# Minibinder mutations against a Pseudoalteromonas META domain protein

Target, a META domain-containing protein from an unclassified Pseudoalteromonas: MRKNLILAMVLITGLTACAAQDQRTADALKFQHWYLTSIDGQAVKTDNTYVGFIDALQLNGHTGCNHFFASSKVEEQRLQVTNLGMTYRVCEGEVQRNESALLSTLKSSPLLQMDKETLTLTGAHTLTFVVGVAPGT

Starting minibinder, 72 residues: EVIFYQLKSADEKNDKFFNIMELDGEWVLTVFDAYSNLIFRARGSKSEMEEKAEIMAEEYKKKGYTPELFIQ

Computed backbone of the complex, before any changes:
């Protein structure tokens, strides 16, 4: 009898804990600008590539070339990105490669790992970000 | 269908961006600056958000912005 009660309590608590962790991750992403610092361990020197979230995890950002936006949510500690749209500027070289790496990773349901000041997305590429303040605020 | 505008200014630091998308069963118009700061947001029907966006785009056009519409 006692073992059955303990098992039932653990199952109920475990289900709510998984959803709560996803919500805490989502809350930590909100109302921050996350500036891209590396792609696959290679430093990104510019400060114009970032992702930002507002409530409901509506995504807005800059690829270094184009402004973009999307819908997002956190599921099983992965970022799910849909309805991605962007401006149509054509860039070349490193800027184009960085844009491609950012967008392909966002579309790949990347694993989220974060602490207070850093975010890592692991998917098609491994991207690292630091929290920052938007220029011109 | 996702609708957005780029409102180009003479100095691109002053550009504004609008989008309309469905979130949680409502349509949301979001306006943000060239640094992705939120300027304005409204919720409602698709047609209400489209009308509000058109009105705002015309107001910016009178201020010298050049609107560019994108549909996805």
């Amino acid at each position: 009898m006692r073992k059955n009660l303990i098992l039932a309590m653990v199952l109920i608590t475990g289900l709510t804990a998984c959803a709560a962790q996803d919500q805490r991750t989502a809350d930590a992403l909100k109302f921050q600008h996350w500036y891209l610092t590396s792609i696959d361990g290679q430093a990104v020197k510019t400060d114009n590539t970032y992702v930002g979230f507002i409530d409901a995890l509506q995504l807005n950002g800059h690829t270094g070339c184009n402004h973009f936006f999307a819908s997002s949510k956190v599921e099983e500690q992965r970022l799910q990105v849909t309805n991605l749209g962007m401006t149509y500027r054509v860039c070349e070289g490193e800027v184009q490669r960085n844009e491609s790496a950012l967008l392909s990773t966002l579309k790949s349901s990347p694993l989220l790992q974060m602490d207070k000041e850093t975010l890592t997305l692991t998917g098609a590429h491994t991207l690292t970000f630091v929290v920052g303040v938007a220029p011109g605020t | 269908e996702v609708i957005f505008y780029q409102l180009k200014s003479a100095d691109e630091k002053n550009d504004k961006f609008f989008n309309i998308m469905e979130l949680d069963g409502e349509w949301v118009l979001t306006v943000f600056d060239a640094y992705s700061n939120l300027i304005f947001r409204a919720r409602g029907s698709k047609s209400e958000m489209e009308e509000k966006a058109e009105i705002m785009a015309e107001e910016y056009k009178k201020k010298g912005y050049t609107p560019e519409l994108f549909i996805q």

The site spanned target strands bearing Tyr50, Gln58, Asn60, His67 and Phe69, and neighbouring loops, including Asn83 to Arg89. The binder met it with side chains from its five strands and connecting loops.

All structures and outcomes here were computed, and none was measured experimentally. Each mutant was built on and compared with the baseline, the best design up to that point. Mutated positions always belong to the binder.

## Serine 36 to asparagine and asparagine 37 to threonine

Relative to the baseline, this pair was predicted to bind worse. Ser36 had rested against the target's Tyr50 and Asn60, while Asn37 only grazed the target. The mutant could not be placed reliably, so neither loop mutation could be singled out. The starting design stayed.

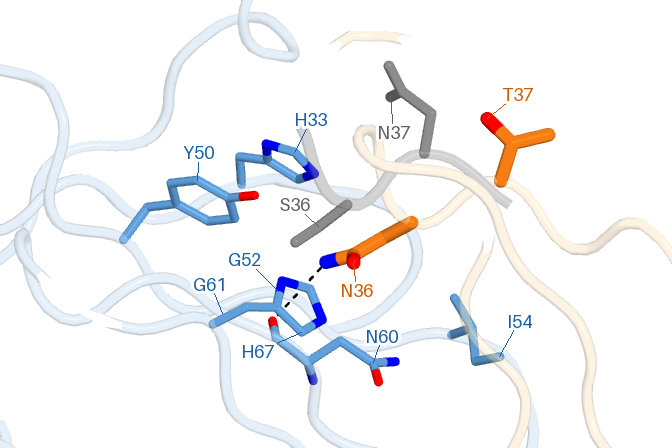
Serine 36 to asparagine and asparagine 37 to threonine near target Tyr50 and Asn60, with old side chains gray, new ones orange and target residues blue. Dashes in these pictures mark polar contacts in a single prediction; the text follows the consensus of the predictions, so the two can differ.

## Serine 36 to histidine and glutamine 72 to histidine

This pair was predicted to bind far more tightly. His36 kept serine's contacts, reached the target's Gly61, His67 and Phe69, and hydrogen-bonded to Asn60, His67 and the Gly61 backbone. At the binder's C-terminus, Gln72 had only brushed the target, whereas His72 lay against its Gly85 and Tyr88 and hydrogen-bonded to its Met86 backbone.

Histidine combines a flat ring with hydrogen-bonding nitrogens, which plausibly suited both partly polar patches, though their shares of the gain were unresolved. Both mutations entered the baseline.

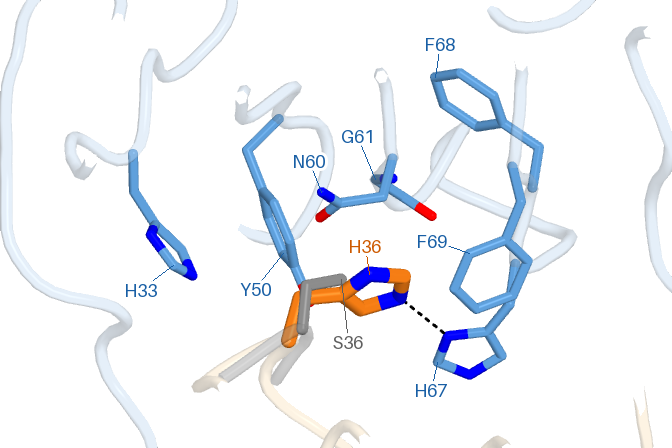
Serine 36 to histidine among target Tyr50, Asn60, Gly61, His67 and Phe69.

## Valine 2 to glutamate and tyrosine 35 to asparagine

Modelled with the target, this mutant seemed a much weaker binder and had no dependable placement. Val2, in the first strand, had touched target Asn83 and Leu84, and Tyr35 had hydrogen-bonded through its backbone to target His33. A charge beside leucine or the loss of the loop's aromatic ring could have been responsible. Neither was kept.

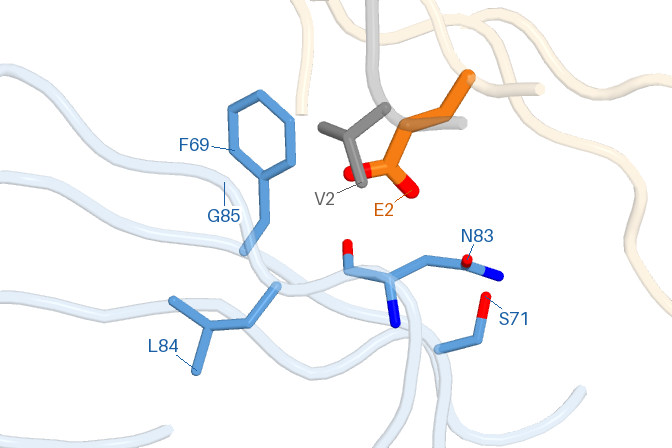
Valine 2 to glutamate beside target Asn83, Leu84 and Gly85.

## Glutamate 12 to phenylalanine

In terms of predicted binding, this was a large step backward. Glu12, in a loop, had formed a salt bridge with target Arg89. Phenylalanine could not supply that charge and may also have unsettled the loop, but the modelled complex was too uncertain to tell. Glu12 stayed.

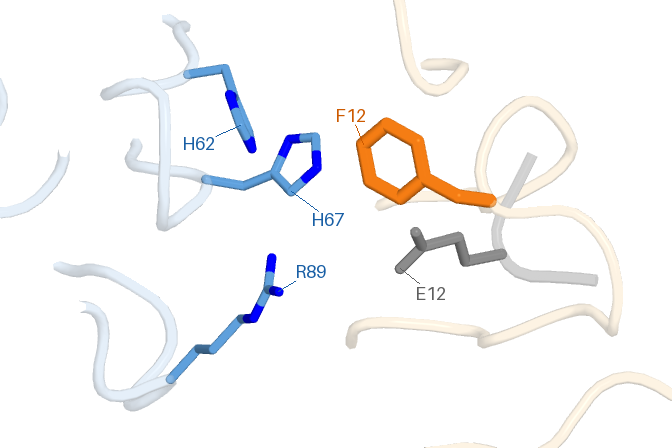
Glutamate 12 to phenylalanine with target His62, His67 and Arg89.

## Phenylalanine 32 to lysine

According to the model, this mutation sharply decreased binding and left the binder's position uncertain. Phe32, in the third strand, had covered the target's Ile54, Gln58, Asn60 and Phe69. Lysine presumably put a flexible, charged chain on a patch better served by a nonpolar ring. It was dropped.

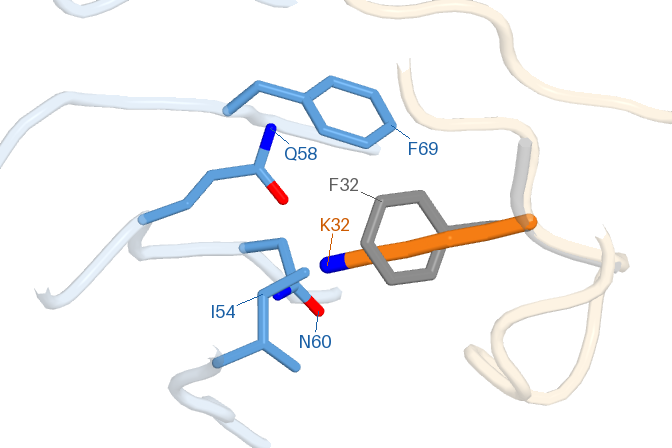
Phenylalanine 32 to lysine, laid onto the earlier design's pose, with target Ile54, Gln58, Asn60 and Phe69.

## Histidine 36 to asparagine

Versus the baseline, this mutant was expected to bind far worse. Asn36 still touched target Tyr50 and Asn60 and hydrogen-bonded to the Asn60 backbone, but it lost histidine's hydrogen bonds and its reach to Gly61, His67 and Phe69. Since binder His72 was unchanged, this showed that His36 mattered in its own right, probably through the ring's size and geometry. His36 stayed.

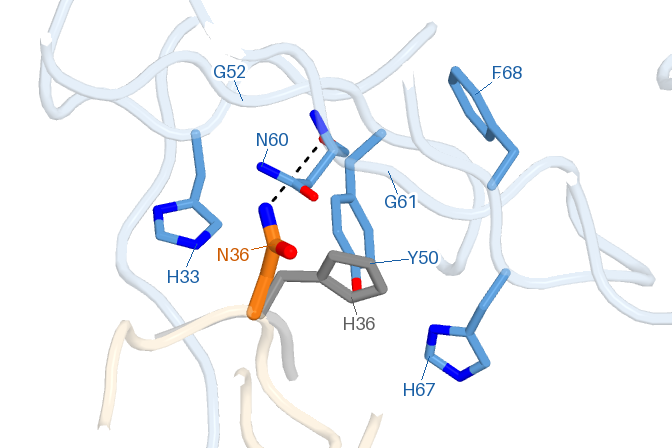
Histidine 36 to asparagine near target Tyr50, Asn60, Gly61 and His67.

## Methionine 21 to glutamine and arginine 41 to leucine

Relative to the baseline, these mutations greatly weakened predicted binding, and no credible complex emerged. Met21, in the second strand, had lain against target Gln58, Ala70 and Ser71, while Arg41, in the fourth, paired with target Asp55. The mutant made a nonpolar contact polar and removed a salt-bridging charge, and either could have hurt. Both were discarded.

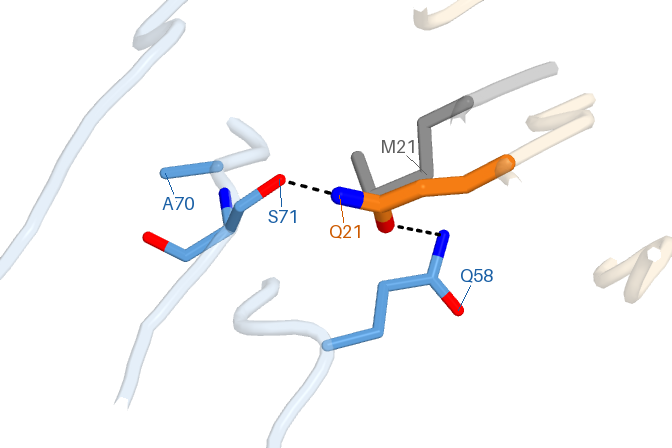
Methionine 21 to glutamine beside target Gln58, Ala70 and Ser71.

## Phenylalanine 17 to aspartate

This mutant came out much looser in the prediction, with its placement unresolved. Phe17, in the second strand, had met the rings of target His67 and Phe69. Short, charged aspartate likely could not cover that aromatic surface, and it is also a poor strand former. Phe17 stayed.

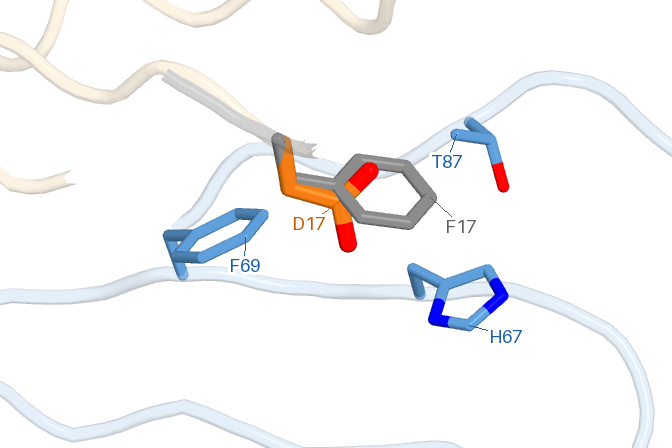
Phenylalanine 17 to aspartate, laid onto the earlier design's pose, with target His67 and Phe69.

## Valine 2 to glutamate and glutamate 12 to leucine

The modelled mutant appeared to be a far weaker binder and found no trustworthy fit. It put a charge where Val2 had touched target Asn83 and Leu84, and removed the partner of target Arg89. Both positions had featured in earlier predicted losses, but this pairing isolated neither. The baseline was unchanged.

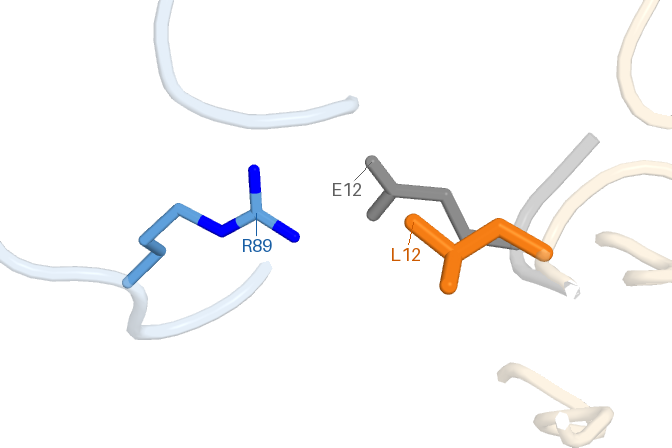
Glutamate 12 to leucine, laid onto the earlier design's pose, with target Arg89.

## Leucine 23 to isoleucine

For predicted binding, this was an improvement over the baseline. Leu23, in the second strand, had touched target Gln58, and Ile23 reached Ala56 as well. Isoleucine branches closer to the backbone and favors strands, which may have improved the fit. Some contacts elsewhere lapsed, including binder Phe32 with target Gln58. Ile23 was carried forward.

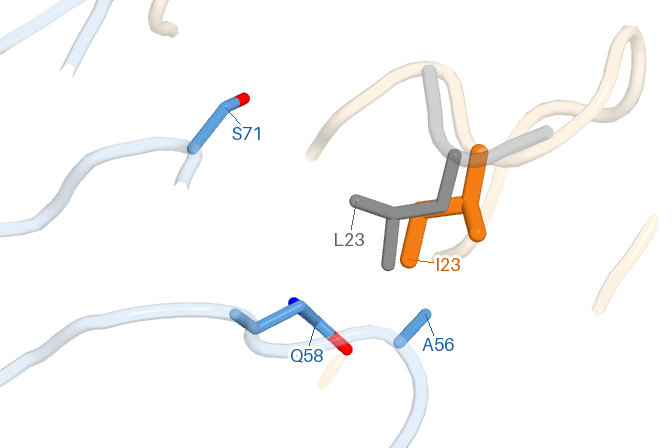
Leucine 23 to isoleucine beside target Ala56 and Gln58.

## Phenylalanine 70 to isoleucine

The model indicated a steep decrease in binding. Phe70, in the fifth strand, had lain against target Thr87 and Tyr88, but Ile70 retained only Thr87. Binder Phe4 also lost target Met86 and Thr87. The ring probably helped seat this target loop, and a new salt bridge from binder Arg43 to target Asp55 did not compensate. Phe70 stayed.

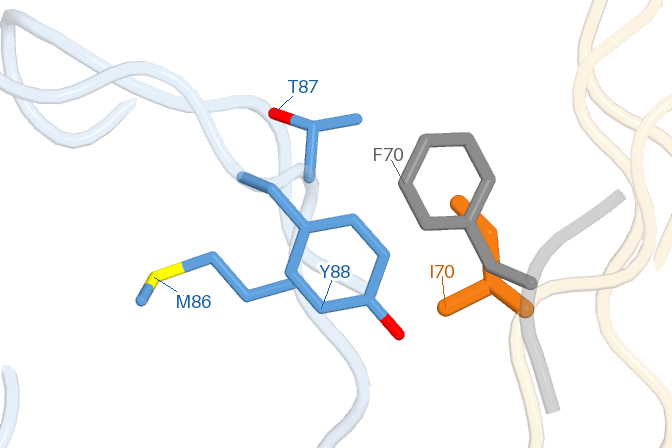
Phenylalanine 70 to isoleucine near target Met86, Thr87 and Tyr88.

## Phenylalanine 4 to leucine and phenylalanine 32 to tyrosine

Versus the baseline, this pair was computed to bind much worse. In the first strand, Leu4 kept target Phe69 and Met86 but lost Gly85 and Thr87. Tyr32 touched the same residues as Phe32. Leucine's smaller footprint was the visible difference, though a cost from tyrosine's hydroxyl could not be excluded. Neither was kept.

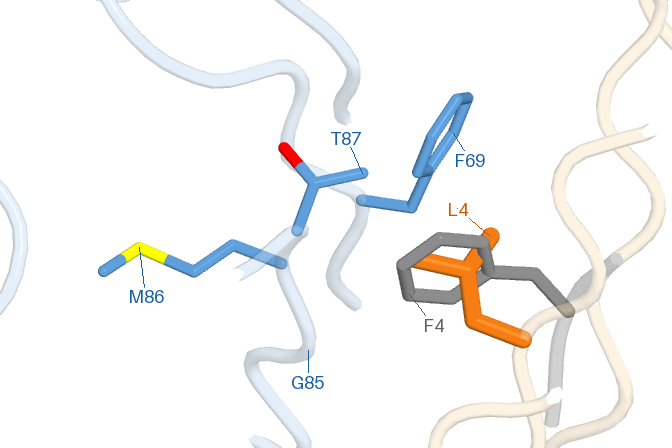
Phenylalanine 4 to leucine among target Phe69, Gly85, Met86 and Thr87.

## Phenylalanine 4 to tryptophan and alanine 34 to arginine

Relative to the baseline, this mutant was predicted to bind far worse, and its position was uncertain. Phe4 had fitted against target Phe69 and Gly85 to Thr87, while loop residue Ala34 skimmed target Tyr50 and His67. Both replacements were bulkier, so crowding at either spot was plausible. Both were dropped.

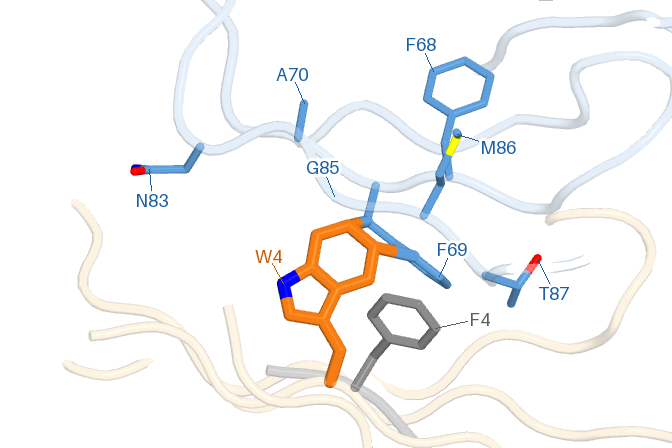
Phenylalanine 4 to tryptophan near target Phe69, Gly85, Met86 and Thr87.

## Asparagine 37 to serine and phenylalanine 70 to valine

This pair was predicted to be much looser. Ser37 lost asparagine's hydrogen bond to the target's Pro135 backbone. Val70 kept target Thr87 and Tyr88 and added a backbone hydrogen bond to Tyr88, yet binder His72 lost its hold on that loop. This was consistent with a need for the ring at position 70, although Ser37 may have contributed. The baseline stood.

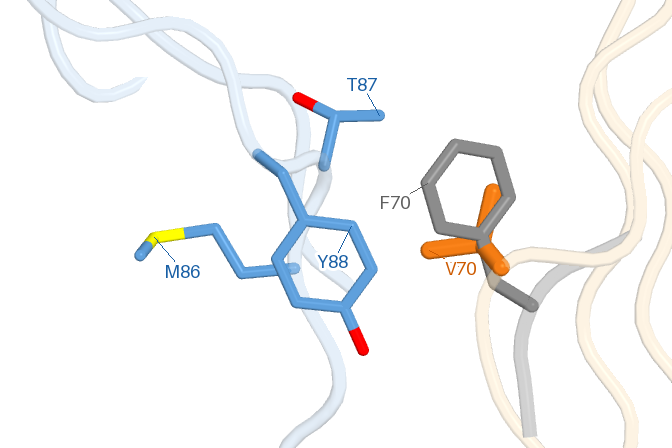
Phenylalanine 70 to valine beside target Met86, Thr87 and Tyr88.

## Arginine 41 to lysine

In the modelled complex, this mutant seemed a much weaker binder. Lys41 preserved the salt bridge to target Asp55, and the only contact lost was binder His72 with target Tyr88. Arginine's broad guanidinium group may have paired better, but the contacts did not explain so large a drop. Arg41 stayed.

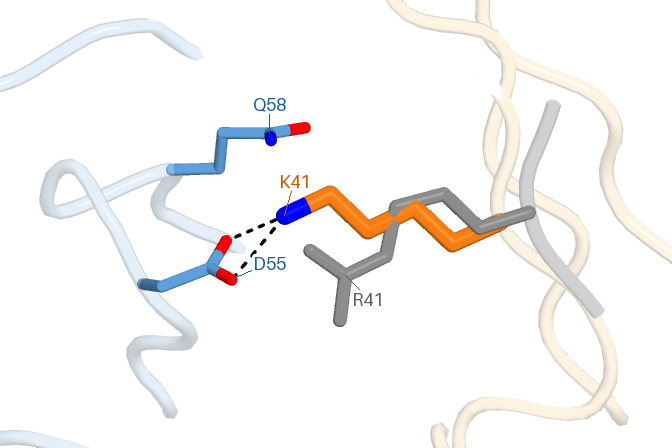
Arginine 41 to lysine with target Asp55 and Gln58.

## Glutamine 6 to proline

In terms of expected binding, this was a major setback. Both residues merely grazed target Thr87, but binder His72 lost its grip on target Gly85 and Met86, and binder Asn37 lost its bond to target Pro135. Proline lacks a backbone amide hydrogen and probably distorted the first strand, shifting contacts elsewhere. It was discarded.

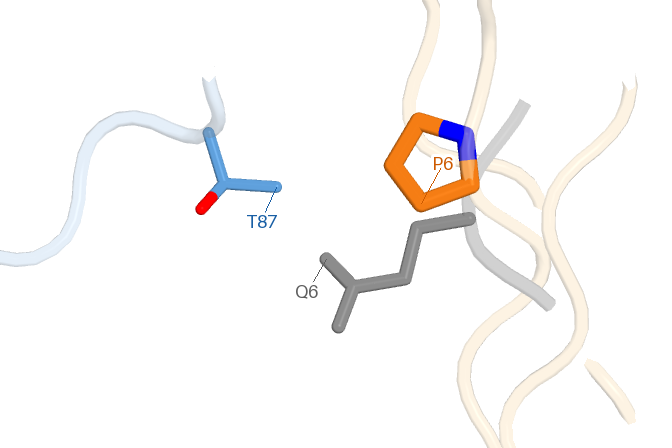
Glutamine 6 to proline near target Thr87.

## Glutamate 12 to aspartate and glutamate 68 to serine

According to the model, this pair greatly decreased binding and left no reliable placement. Glu12 by then only brushed target Arg89, and Glu68, in the fifth strand, had no steady target contact. The contacts therefore explained little, and an effect on the binder's own structure was possible. Neither was kept.

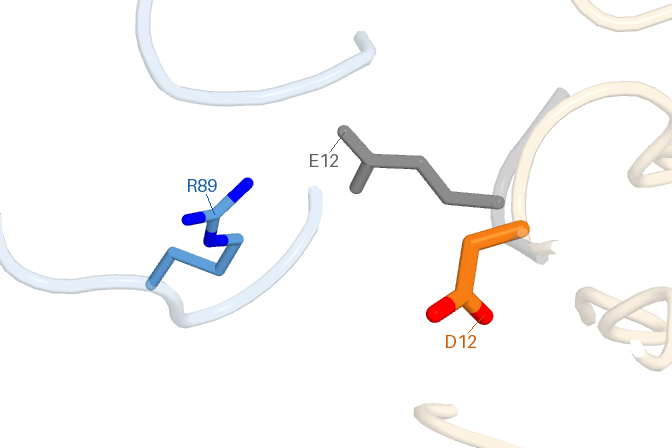
Glutamate 12 to aspartate with target Arg89.

## Phenylalanine 17 to isoleucine

Versus the baseline, this mutant was predicted to bind far worse. Ile17 still touched target His67 and Phe69, though binder Phe32 lost target Ile54. Together with the aspartate result, this suggested that the patch preferred a flat aromatic partner and that nonpolar contact alone was insufficient. Phe17 stayed.

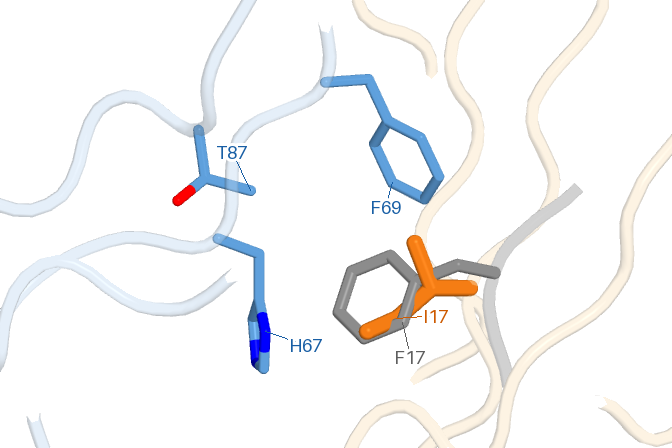
Phenylalanine 17 to isoleucine beside target His67 and Phe69.

## The resulting design

The best design overall carried leucine 23 to isoleucine, serine 36 to histidine and glutamine 72 to histidine. It was predicted to bind far better than the start, with a confidently modelled interface.

Its sequence: EVIFYQLKSADEKNDKFFNIMEIDGEWVLTVFDAYHNLIFRARGSKSEMEEKAEIMAEEYKKKGYTPELFIH

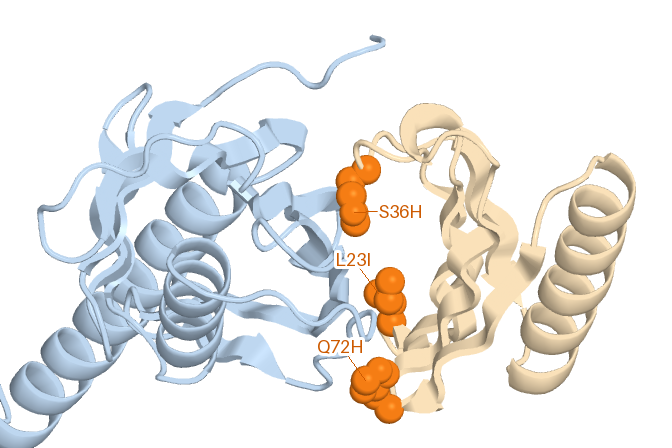
The whole final complex, with the target pale blue, the binder pale orange and side chains that differ from the start as orange spheres.

## What this target wants

The predictions favored aromatic coverage around target Phe69, from binder Phe17, Phe32 and, less certainly, Phe4. They favored histidine at binder position 36, hydrogen-bonding to target Asn60, Gly61 and His67. Along the target loop from Gly85 to Tyr88, they favored binder Phe70, accompanied by His72, whose own contribution was never isolated. At the margins, they preferred binder Ile23 against target Ala56 and Gln58, and binder Arg41 opposite target Asp55.

Binder Glu12 appeared worth keeping despite its faded salt bridge. Binder Val2, Met21, Tyr35 and Asn37 also contacted the target, but were changed only in pairs, leaving their requirements uncertain.

The predictions argued against charges on the aromatic patch, aliphatic substitutes for the binder's interface rings, and proline in its first strand. Even conservative swaps that touched the same target residues could carry a large predicted cost.